A lone tyrosine, set on a strand among a short helix, several loops and a second, strongly acidic strand, marked the site on the fungal protein ARAD1D48334p that an antibody Fv was designed to bind. All structures and binding outcomes below were computed, and none was measured.

Target sequence: MAEDGRYIVRFKASATDDEYKKTIEGIKAAGGKVTHEYTLFKGFAAYLPQGHLTTLSTHPAVDEVENDQQVHTQ

Starting Fv: VH: QVQLQESGPGLVKPSETLSVTCTVSGGSSSFSEQAWGWIRQPPGKGLEWIGSIFLAEYTYYNPSLKSRVTISVDTSKNQFSLKLSSVTAADTAVYYCARPSSSWKLTTNTVTFLSAPHWGQGTLVTVSS VL: DIQMTQSPSTLSASVGDSVTITCRASQSISYYLAWYQQKPGKAPKLLIYKASNLASGVPSRFSGSGSGTEFTLTISSLQPDDFATYYCQQSYGSTLTFGQGTKLEIK

Predicted starting complex, target first:
Amino acid sequence: MAEDGRYIVRFKASATDDEYKKTIEGIKAAGGKVTHEYTLFKGFAAYLPQGHLTTLSTHPAVDEVENDQQVHTQ
Amino acid sequence: QVQLQESGPGLVKPSETLSVTCTVSGGSSSFSEQAWGWIRQPPGKGLEWIGSIFLAEYTYYNPSLKSRVTISVDTSKNQFSLKLSSVTAADTAVYYCARPSSSWKLTTNTVTFLSAPHWGQGTLVTVSS
Amino acid sequence: DIQMTQSPSTLSASVGDSVTITCRASQSISYYLAWYQQKPGKAPKLLIYKASNLASGVPSRFSGSGSGTEFTLTISSLQPDDFATYYCQQSYGSTLTFGQGTKLEIK
């Protein structure tokens, strides 16, 4: 179900580009899908694989995790 | 898409414990990586949030009910449950389970329950002698 | 505790009318407000989240606005399906509070 596991992840302003990119690659490697990368802040919308919400919720560079309530089609 | 189904006792005697279980099916997300919530509605009246559980661990309760409420999960069955102790006739209501969307601000360790896009159909529990 | 007060409690209108329902919070809740529609015997249906964003599948004749302490739900060009009870819900912090509801009745 496309909308069920979709999240917006916002990184701290102090997060490095390497931390950001590594996080996206980890999601993809685990079978998730990044559907949008934001330009107004360092962050992305993604379908998260199992266990990744917990991982992101404890990630030191992550500021906020939110359920994405909008429908996105790719 | 996610489906939620309440299962409850129908009738509970005063002073006893009301127990309702929500069984979750469908959806693409891990059950333990969600927020799950309980809302009730007395007949002919408005909606009252009872409580939520986030990430199968963090519970948040309505302050007016906090002393009587326990929310728990059984991840092996994709179920979460409400127990409300010491019930009176005022606890007669339709009990809804829901999956609220949430935002967790890690810098302040603050959870916001933004809305509830997914609801069960509700189950009536009557408190009567 | 954040109290949510809806007005009016009951509203009568005709098909084709436009109506506005107001929700006021006892303290600032920024944009953290949702609106629900509920028909008798049914679970509430999410209409609006974060004050102004339409939920999936909600017709564009529904719109939300406001921030801080005052919020409105506007339904333009009422349809027969729109006669229902409407609730606002604050989504600020880790507690939730619903307004008392507004019943929209056919005139």

Residues are numbered sequentially along each chain. H: marks the heavy chain and L: the light chain, and target residues have no prefix. Each candidate was made from the best design so far, the reference, and compared with it.

In the starting model, CDR-H3 ran along the acidic strand from Asp63 to Asn67, while CDR-H1 met Asp4, Tyr7 and the start of the helix. L:Lys50 formed a salt bridge with Glu66.

## Candidate 1: H:Trp104→Leu

H:Trp104, in CDR-H3, rested against Ser57 and shared a backbone hydrogen bond with Val65. With leucine there, the candidate came out behind the reference in predicted binding. It could not be placed reliably on the target. Leucine can make the same backbone bond, so the broad indole ring was probably what it failed to replace.

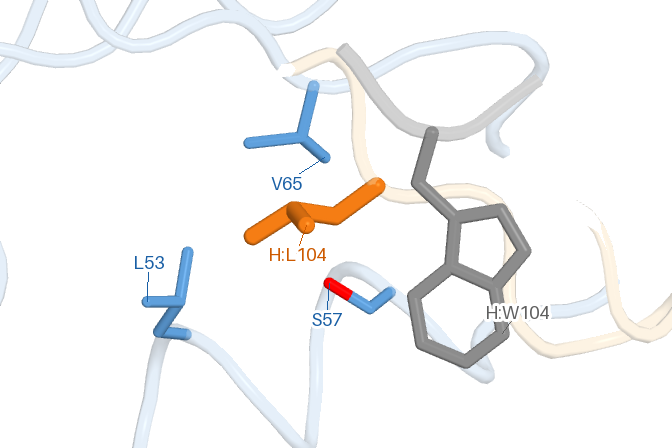
H:Trp104→Leu beside Leu53, Ser57 and Val65, with the old side chain gray, the new one orange and target residues blue. Only one of the repeated predictions is pictured each time, with dashes for its possible hydrogen bonds; some don't hold up in repeat predictions, and the text doesn't count them.

## Candidate 2: H:Pro100→Phe

H:Pro100, early in CDR-H3, had no persistent contact with the target. The computed verdict on phenylalanine was a gain, and this candidate became the reference. The ring only grazed Asn67, although L:Tyr49 acquired a hydrogen bond to Gln70. So little direct contact suggested an indirect benefit, perhaps through the shape of the loop.

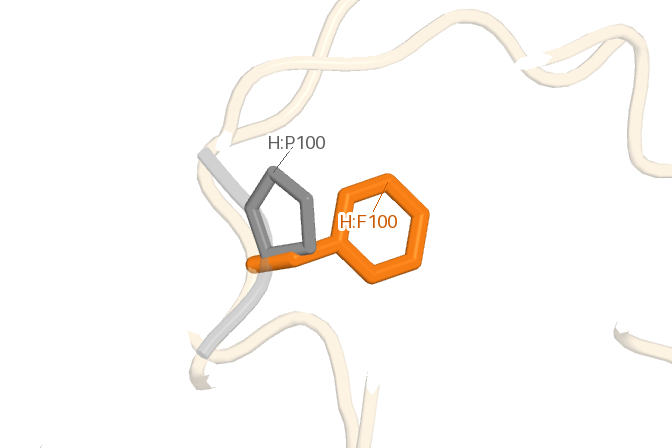
H:Pro100→Phe, with no target residue near enough to be drawn.

## Candidate 3: H:Trp104→Leu

The first substitution was repeated with H:Phe100 present, where the tryptophan still met Ser57 and the Val65 backbone. Predicted binding of this variant was weaker than that of the reference. Again no dependable binding arrangement emerged, so the apparent need for the large ring held in both backgrounds.

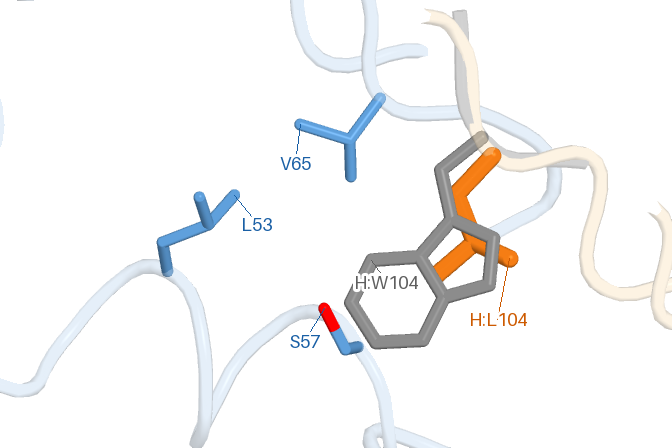
H:Trp104→Leu with Leu53, Ser57 and Val65.

## Candidate 4: H:Ser32→Asn

H:Ser32 lay in CDR-H1 without steadily touching the target. Judged against the reference, asparagine conferred essentially no change in modelled binding. It found no lasting partner either, and L:Tyr49 lost its packing against Gln70. The position seemed to tolerate either small polar residue, and the serine stayed.

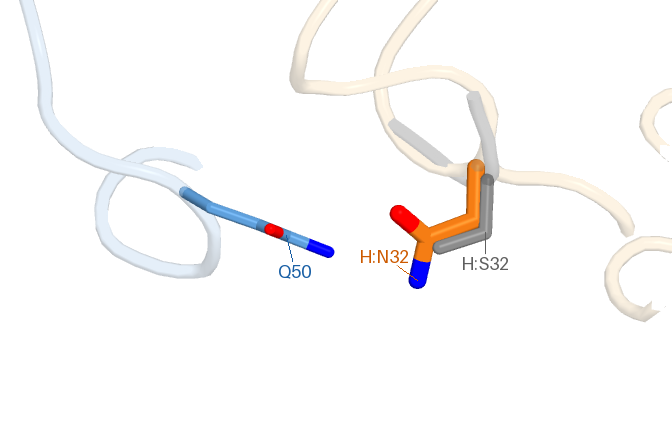
H:Ser32→Asn near Gln50.

## Candidate 5: H:Glu33→Gly

H:Glu33, in CDR-H1, lay against Gly51 and Leu53 and hydrogen-bonded to their backbones, as well as to the backbone and side chain of Thr54. The glycine candidate was predicted to fall far behind the reference, and its placement was uncertain. The first turn of a helix exposes backbone NH groups that suit a carboxylate. Glycine probably forfeited this cap and may also have loosened the loop.

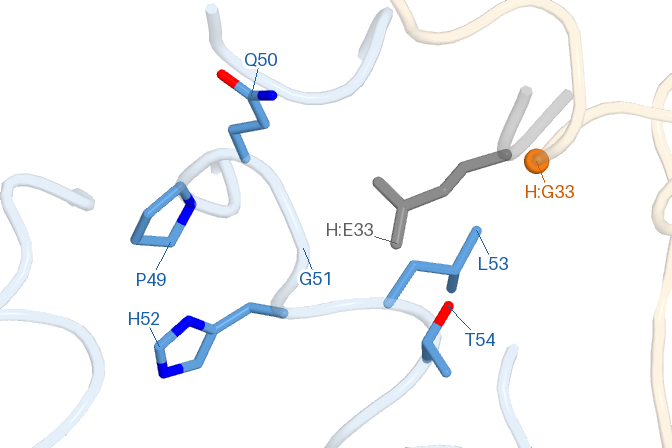
H:Glu33→Gly beside the stretch from Pro49 to Thr54.

## Candidate 6: H:Ser115→Val

H:Ser115, late in CDR-H3, formed a hydrogen bond with Gln69. For valine, the predicted verdict was a large loss. The model gave no trustworthy complex to inspect, but a branched, nonpolar side chain would lack the bonding hydroxyl and might crowd this polar spot.

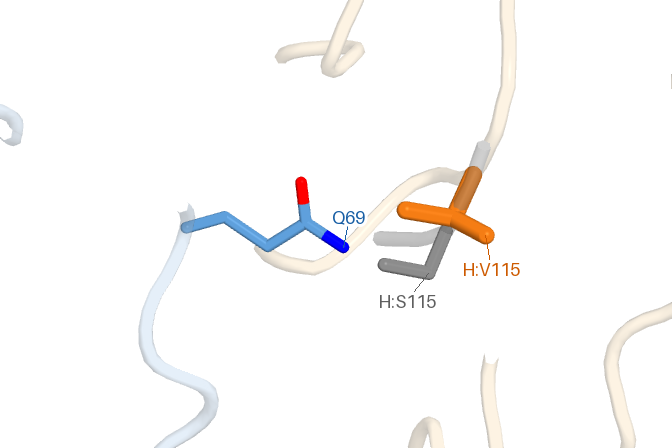
H:Ser115→Val next to Gln69.

## Candidate 7: H:Glu33→Asp

Here the glutamate that bonded to Gly51, Leu53 and Thr54 was shortened by one methylene group. The variant's computed binding was on par with that of the reference, which was retained. Aspartate kept a hydrogen bond to the Gly51 backbone and bonded through its own backbone to Tyr7, but gave up the Leu53 and Thr54 contacts. Set beside the glycine result, this suggested that having a carboxylate mattered more than its exact reach.

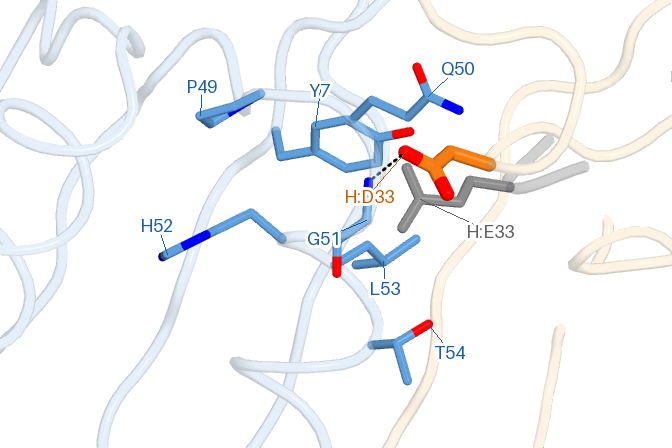
H:Glu33→Asp with Tyr7 and the stretch from Pro49 to Thr54.

## Candidate 8: L:Ser56→Thr

L:Ser56, in CDR-L2, had no regular partner on the target. Relative to the reference, threonine left predicted binding about the same and was not adopted. It brushed Gln70 and His72, while H:Pro117 came to rest on Gln69. These contacts at the rim apparently added little.

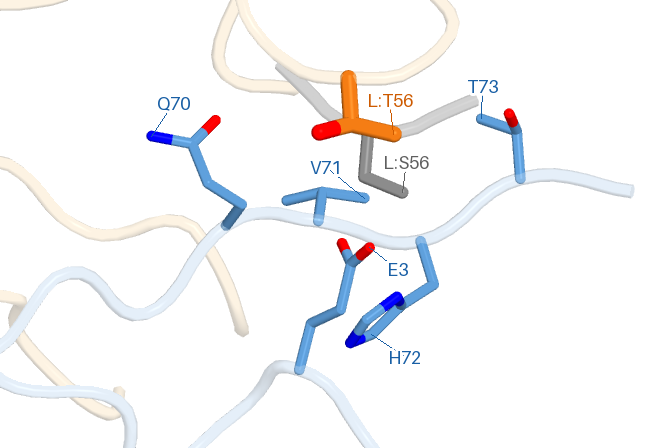
L:Ser56→Thr near Gln70, Val71 and His72.

## Candidate 9: H:Leu106→Val

H:Leu106, in CDR-H3, sat against Ser57, Val62 and Asp63, and its backbone paired with that of Asp63. With valine, the candidate came out ahead in predicted binding and became the reference. Valine preserved those contacts and added Thr58. H:Trp104 gained a hydrogen bond to the Ser57 backbone, although L:Tyr49 lost contact with Gln70. A compact, β-branched side chain favors an extended backbone and may have let the loop settle better between helix and strand.

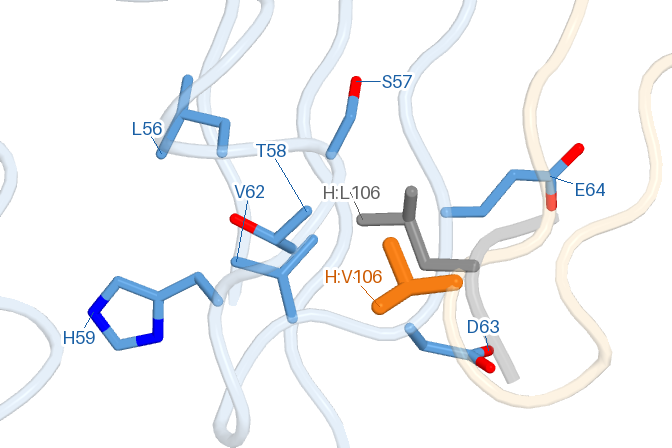
H:Leu106→Val among Ser57, Thr58, Val62 and Asp63.

## Candidate 10: H:Phe100→Thr

H:Phe100 made only glancing contact with Asn67. The modelled verdict on threonine was a loss, and the new residue had no stable contact with the target. Phenylalanine had now outperformed both proline and threonine. The contacts did not explain why, though its bulk may have braced CDR-H3.

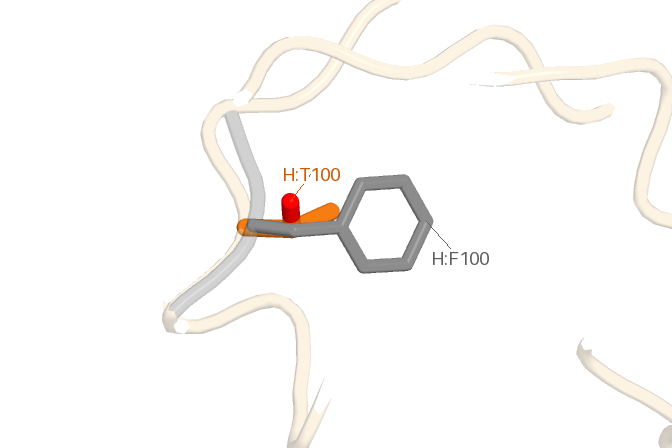
H:Phe100→Thr, with no target residue close enough to show.

## Candidate 11: H:Ser28→Asn

H:Ser28, in CDR-H1, touched Ala2 and hydrogen-bonded to Asp4 through both backbone and side chain. The asparagine variant was expected to bind about as well as the reference and was set aside. It kept the backbone bond and lay against Asp4. H:Ser29 lost a bond to the Asp4 backbone, while H:Glu33 gained one to the His52 backbone, so the small changes may have offset each other.

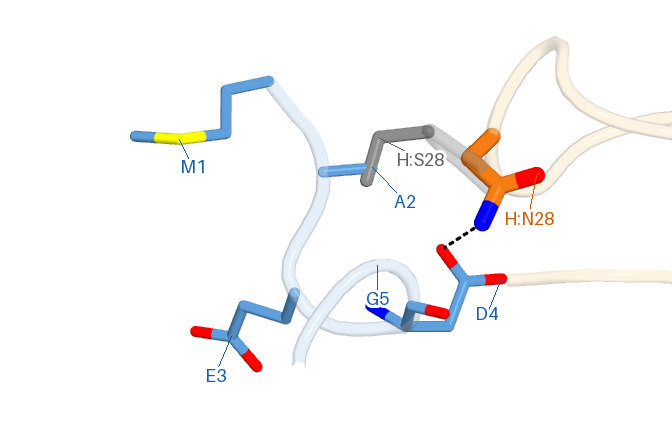
H:Ser28→Asn beside Ala2, Asp4 and Gly5.

## Candidate 12: H:Ser101→Asn

H:Ser101, in CDR-H3, contacted Asn67 and hydrogen-bonded to Gln69. Judged against the reference, asparagine brought no appreciable change in predicted binding, so the serine remained. The same contacts persisted, suggesting that an amide served this polar surface as well as a hydroxyl.

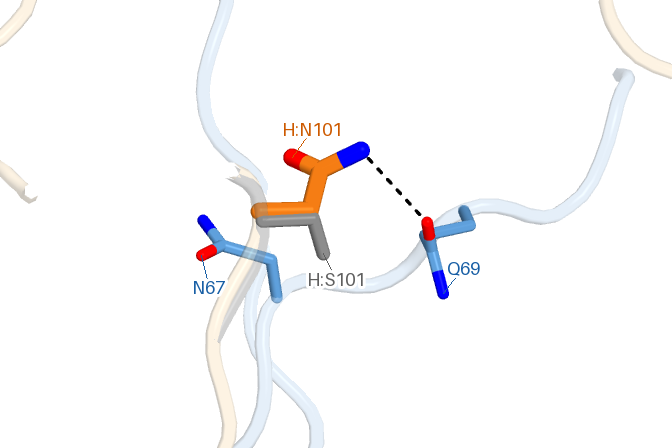
H:Ser101→Asn with Asn67 and Gln69.

## Candidate 13: H:Val106→Asn

H:Val106 nestled against Ser57, Thr58, Val62 and Asp63. With asparagine in its place, the candidate trailed the reference in computed binding. The backbone pairing with Asp63 survived, and new hydrogen bonds reached the backbones of His59 and Val62, but packing against Ser57, Thr58 and Val62 disappeared. Polar bonds, which must compete with water, apparently did not repay the loss of a close nonpolar fit.

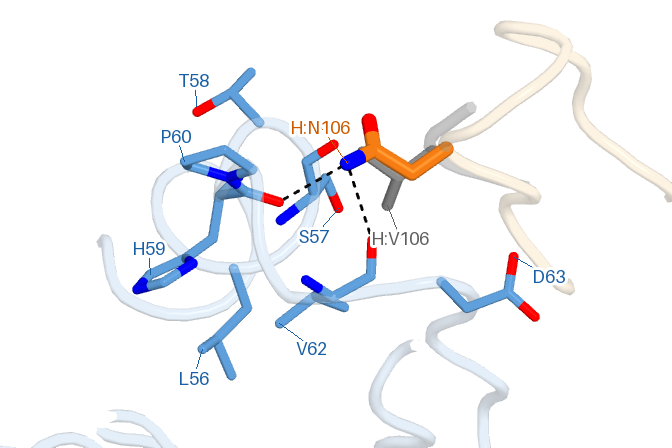
H:Val106→Asn among Ser57, Thr58, His59, Val62 and Asp63.

## Candidate 14: H:Gln34→Trp

H:Gln34, in CDR-H1, formed a hydrogen bond with Tyr7. The predicted verdict on tryptophan was a large loss. The ring leaned on Asp4 and Asn67 without keeping that bond. Although the H:Glu33 backbone now bonded to Tyr7, H:Ser28 lost a bond to Asp4, H:Ser30 left Gln50, and H:Glu33 no longer packed against Gly51. The bulky ring had probably pushed CDR-H1 out of position.

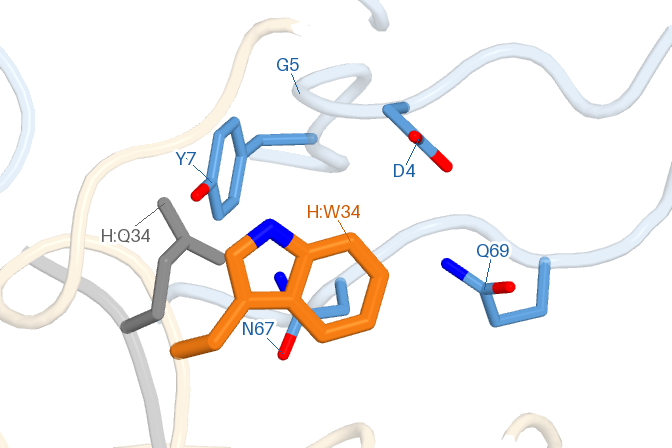
H:Gln34→Trp near Asp4, Tyr7, Asn67 and Gln69.

## Candidate 15: H:Ser102→Tyr

H:Ser102, in CDR-H3, met the target only through a backbone hydrogen bond with Asn67. Predicted binding of the tyrosine variant was stronger than that of the reference, which it replaced. Tyrosine kept the bond and added packing against Asn67, and the Fv shifted on the target. H:Gln34 and H:Arg99 gained hydrogen bonds to Gln69, and H:Trp104 reached Leu53. Meanwhile H:Ser101 lost its Asn67 packing and Gln69 bond, and H:Ser103 drew away from Glu66. The benefit may have come from the ring, the new seating or both.

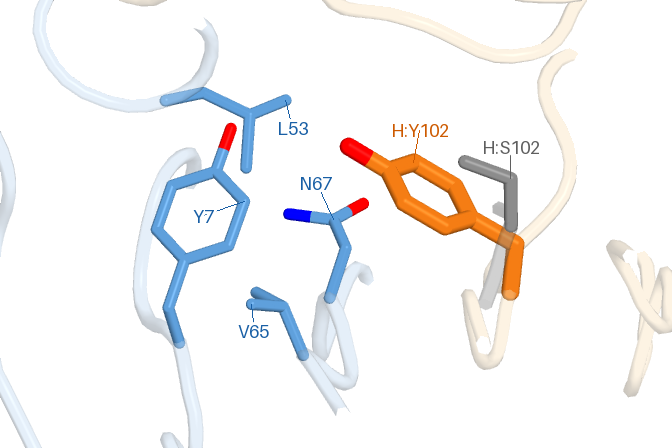
H:Ser102→Tyr with Tyr7, Leu53, Val65 and Asn67.

## The resulting design

The best design overall carried H:Pro100→Phe + H:Leu106→Val + H:Ser102→Tyr, all in CDR-H3. It was predicted to bind far better than the starting Fv, and its interface was modelled with confidence.

Final Fv: VH: QVQLQESGPGLVKPSETLSVTCTVSGGSSSFSEQAWGWIRQPPGKGLEWIGSIFLAEYTYYNPSLKSRVTISVDTSKNQFSLKLSSVTAADTAVYYCARFSYSWKVTTNTVTFLSAPHWGQGTLVTVSS VL: DIQMTQSPSTLSASVGDSVTITCRASQSISYYLAWYQQKPGKAPKLLIYKASNLASGVPSRFSGSGSGTEFTLTISSLQPDDFATYYCQQSYGSTLTFGQGTKLEIK

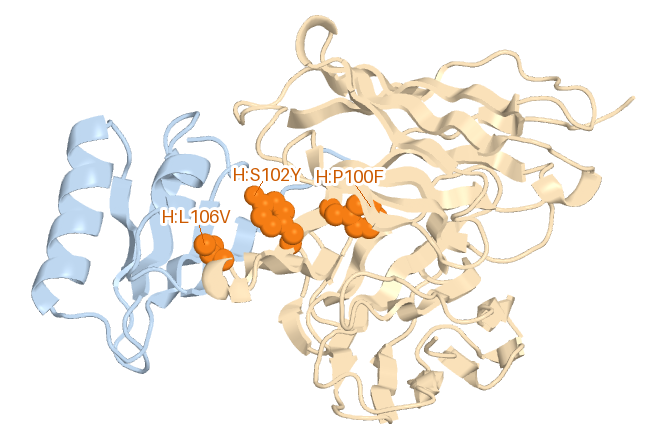
The final complex, with the target pale blue, the Fv pale orange and side chains that differ from the start shown as orange spheres.

## What the target wanted

The predictions favored a CDR-H3 paired with the acidic strand, with the backbones of H:Tyr102, H:Trp104 and H:Val106 bonded to Asn67, Val65 and Asp63. The preferred side chains were aromatic at H:102, large and aromatic at H:104 against Leu53 and Ser57, and compact and nonpolar at H:106. Phenylalanine was favored at H:100 despite scarcely reaching the target. Salt bridges joined H:Arg99 to Asp4, H:Lys105 to Asp63 and L:Lys50 to Glu66, though no substitution tested their worth.

Around this core, the models favored an acidic residue at H:33 for the start of the helix, a slender polar one at H:34, and serine at H:115 near Gln69 and Gln70. Conservative polar exchanges at H:28, H:32, H:101 and L:56 made little difference. They argued against stripping the side chain from H:33, crowding H:34, shrinking H:100 or H:104, making H:106 polar, and replacing the hydroxyl at H:115 with nonpolar bulk.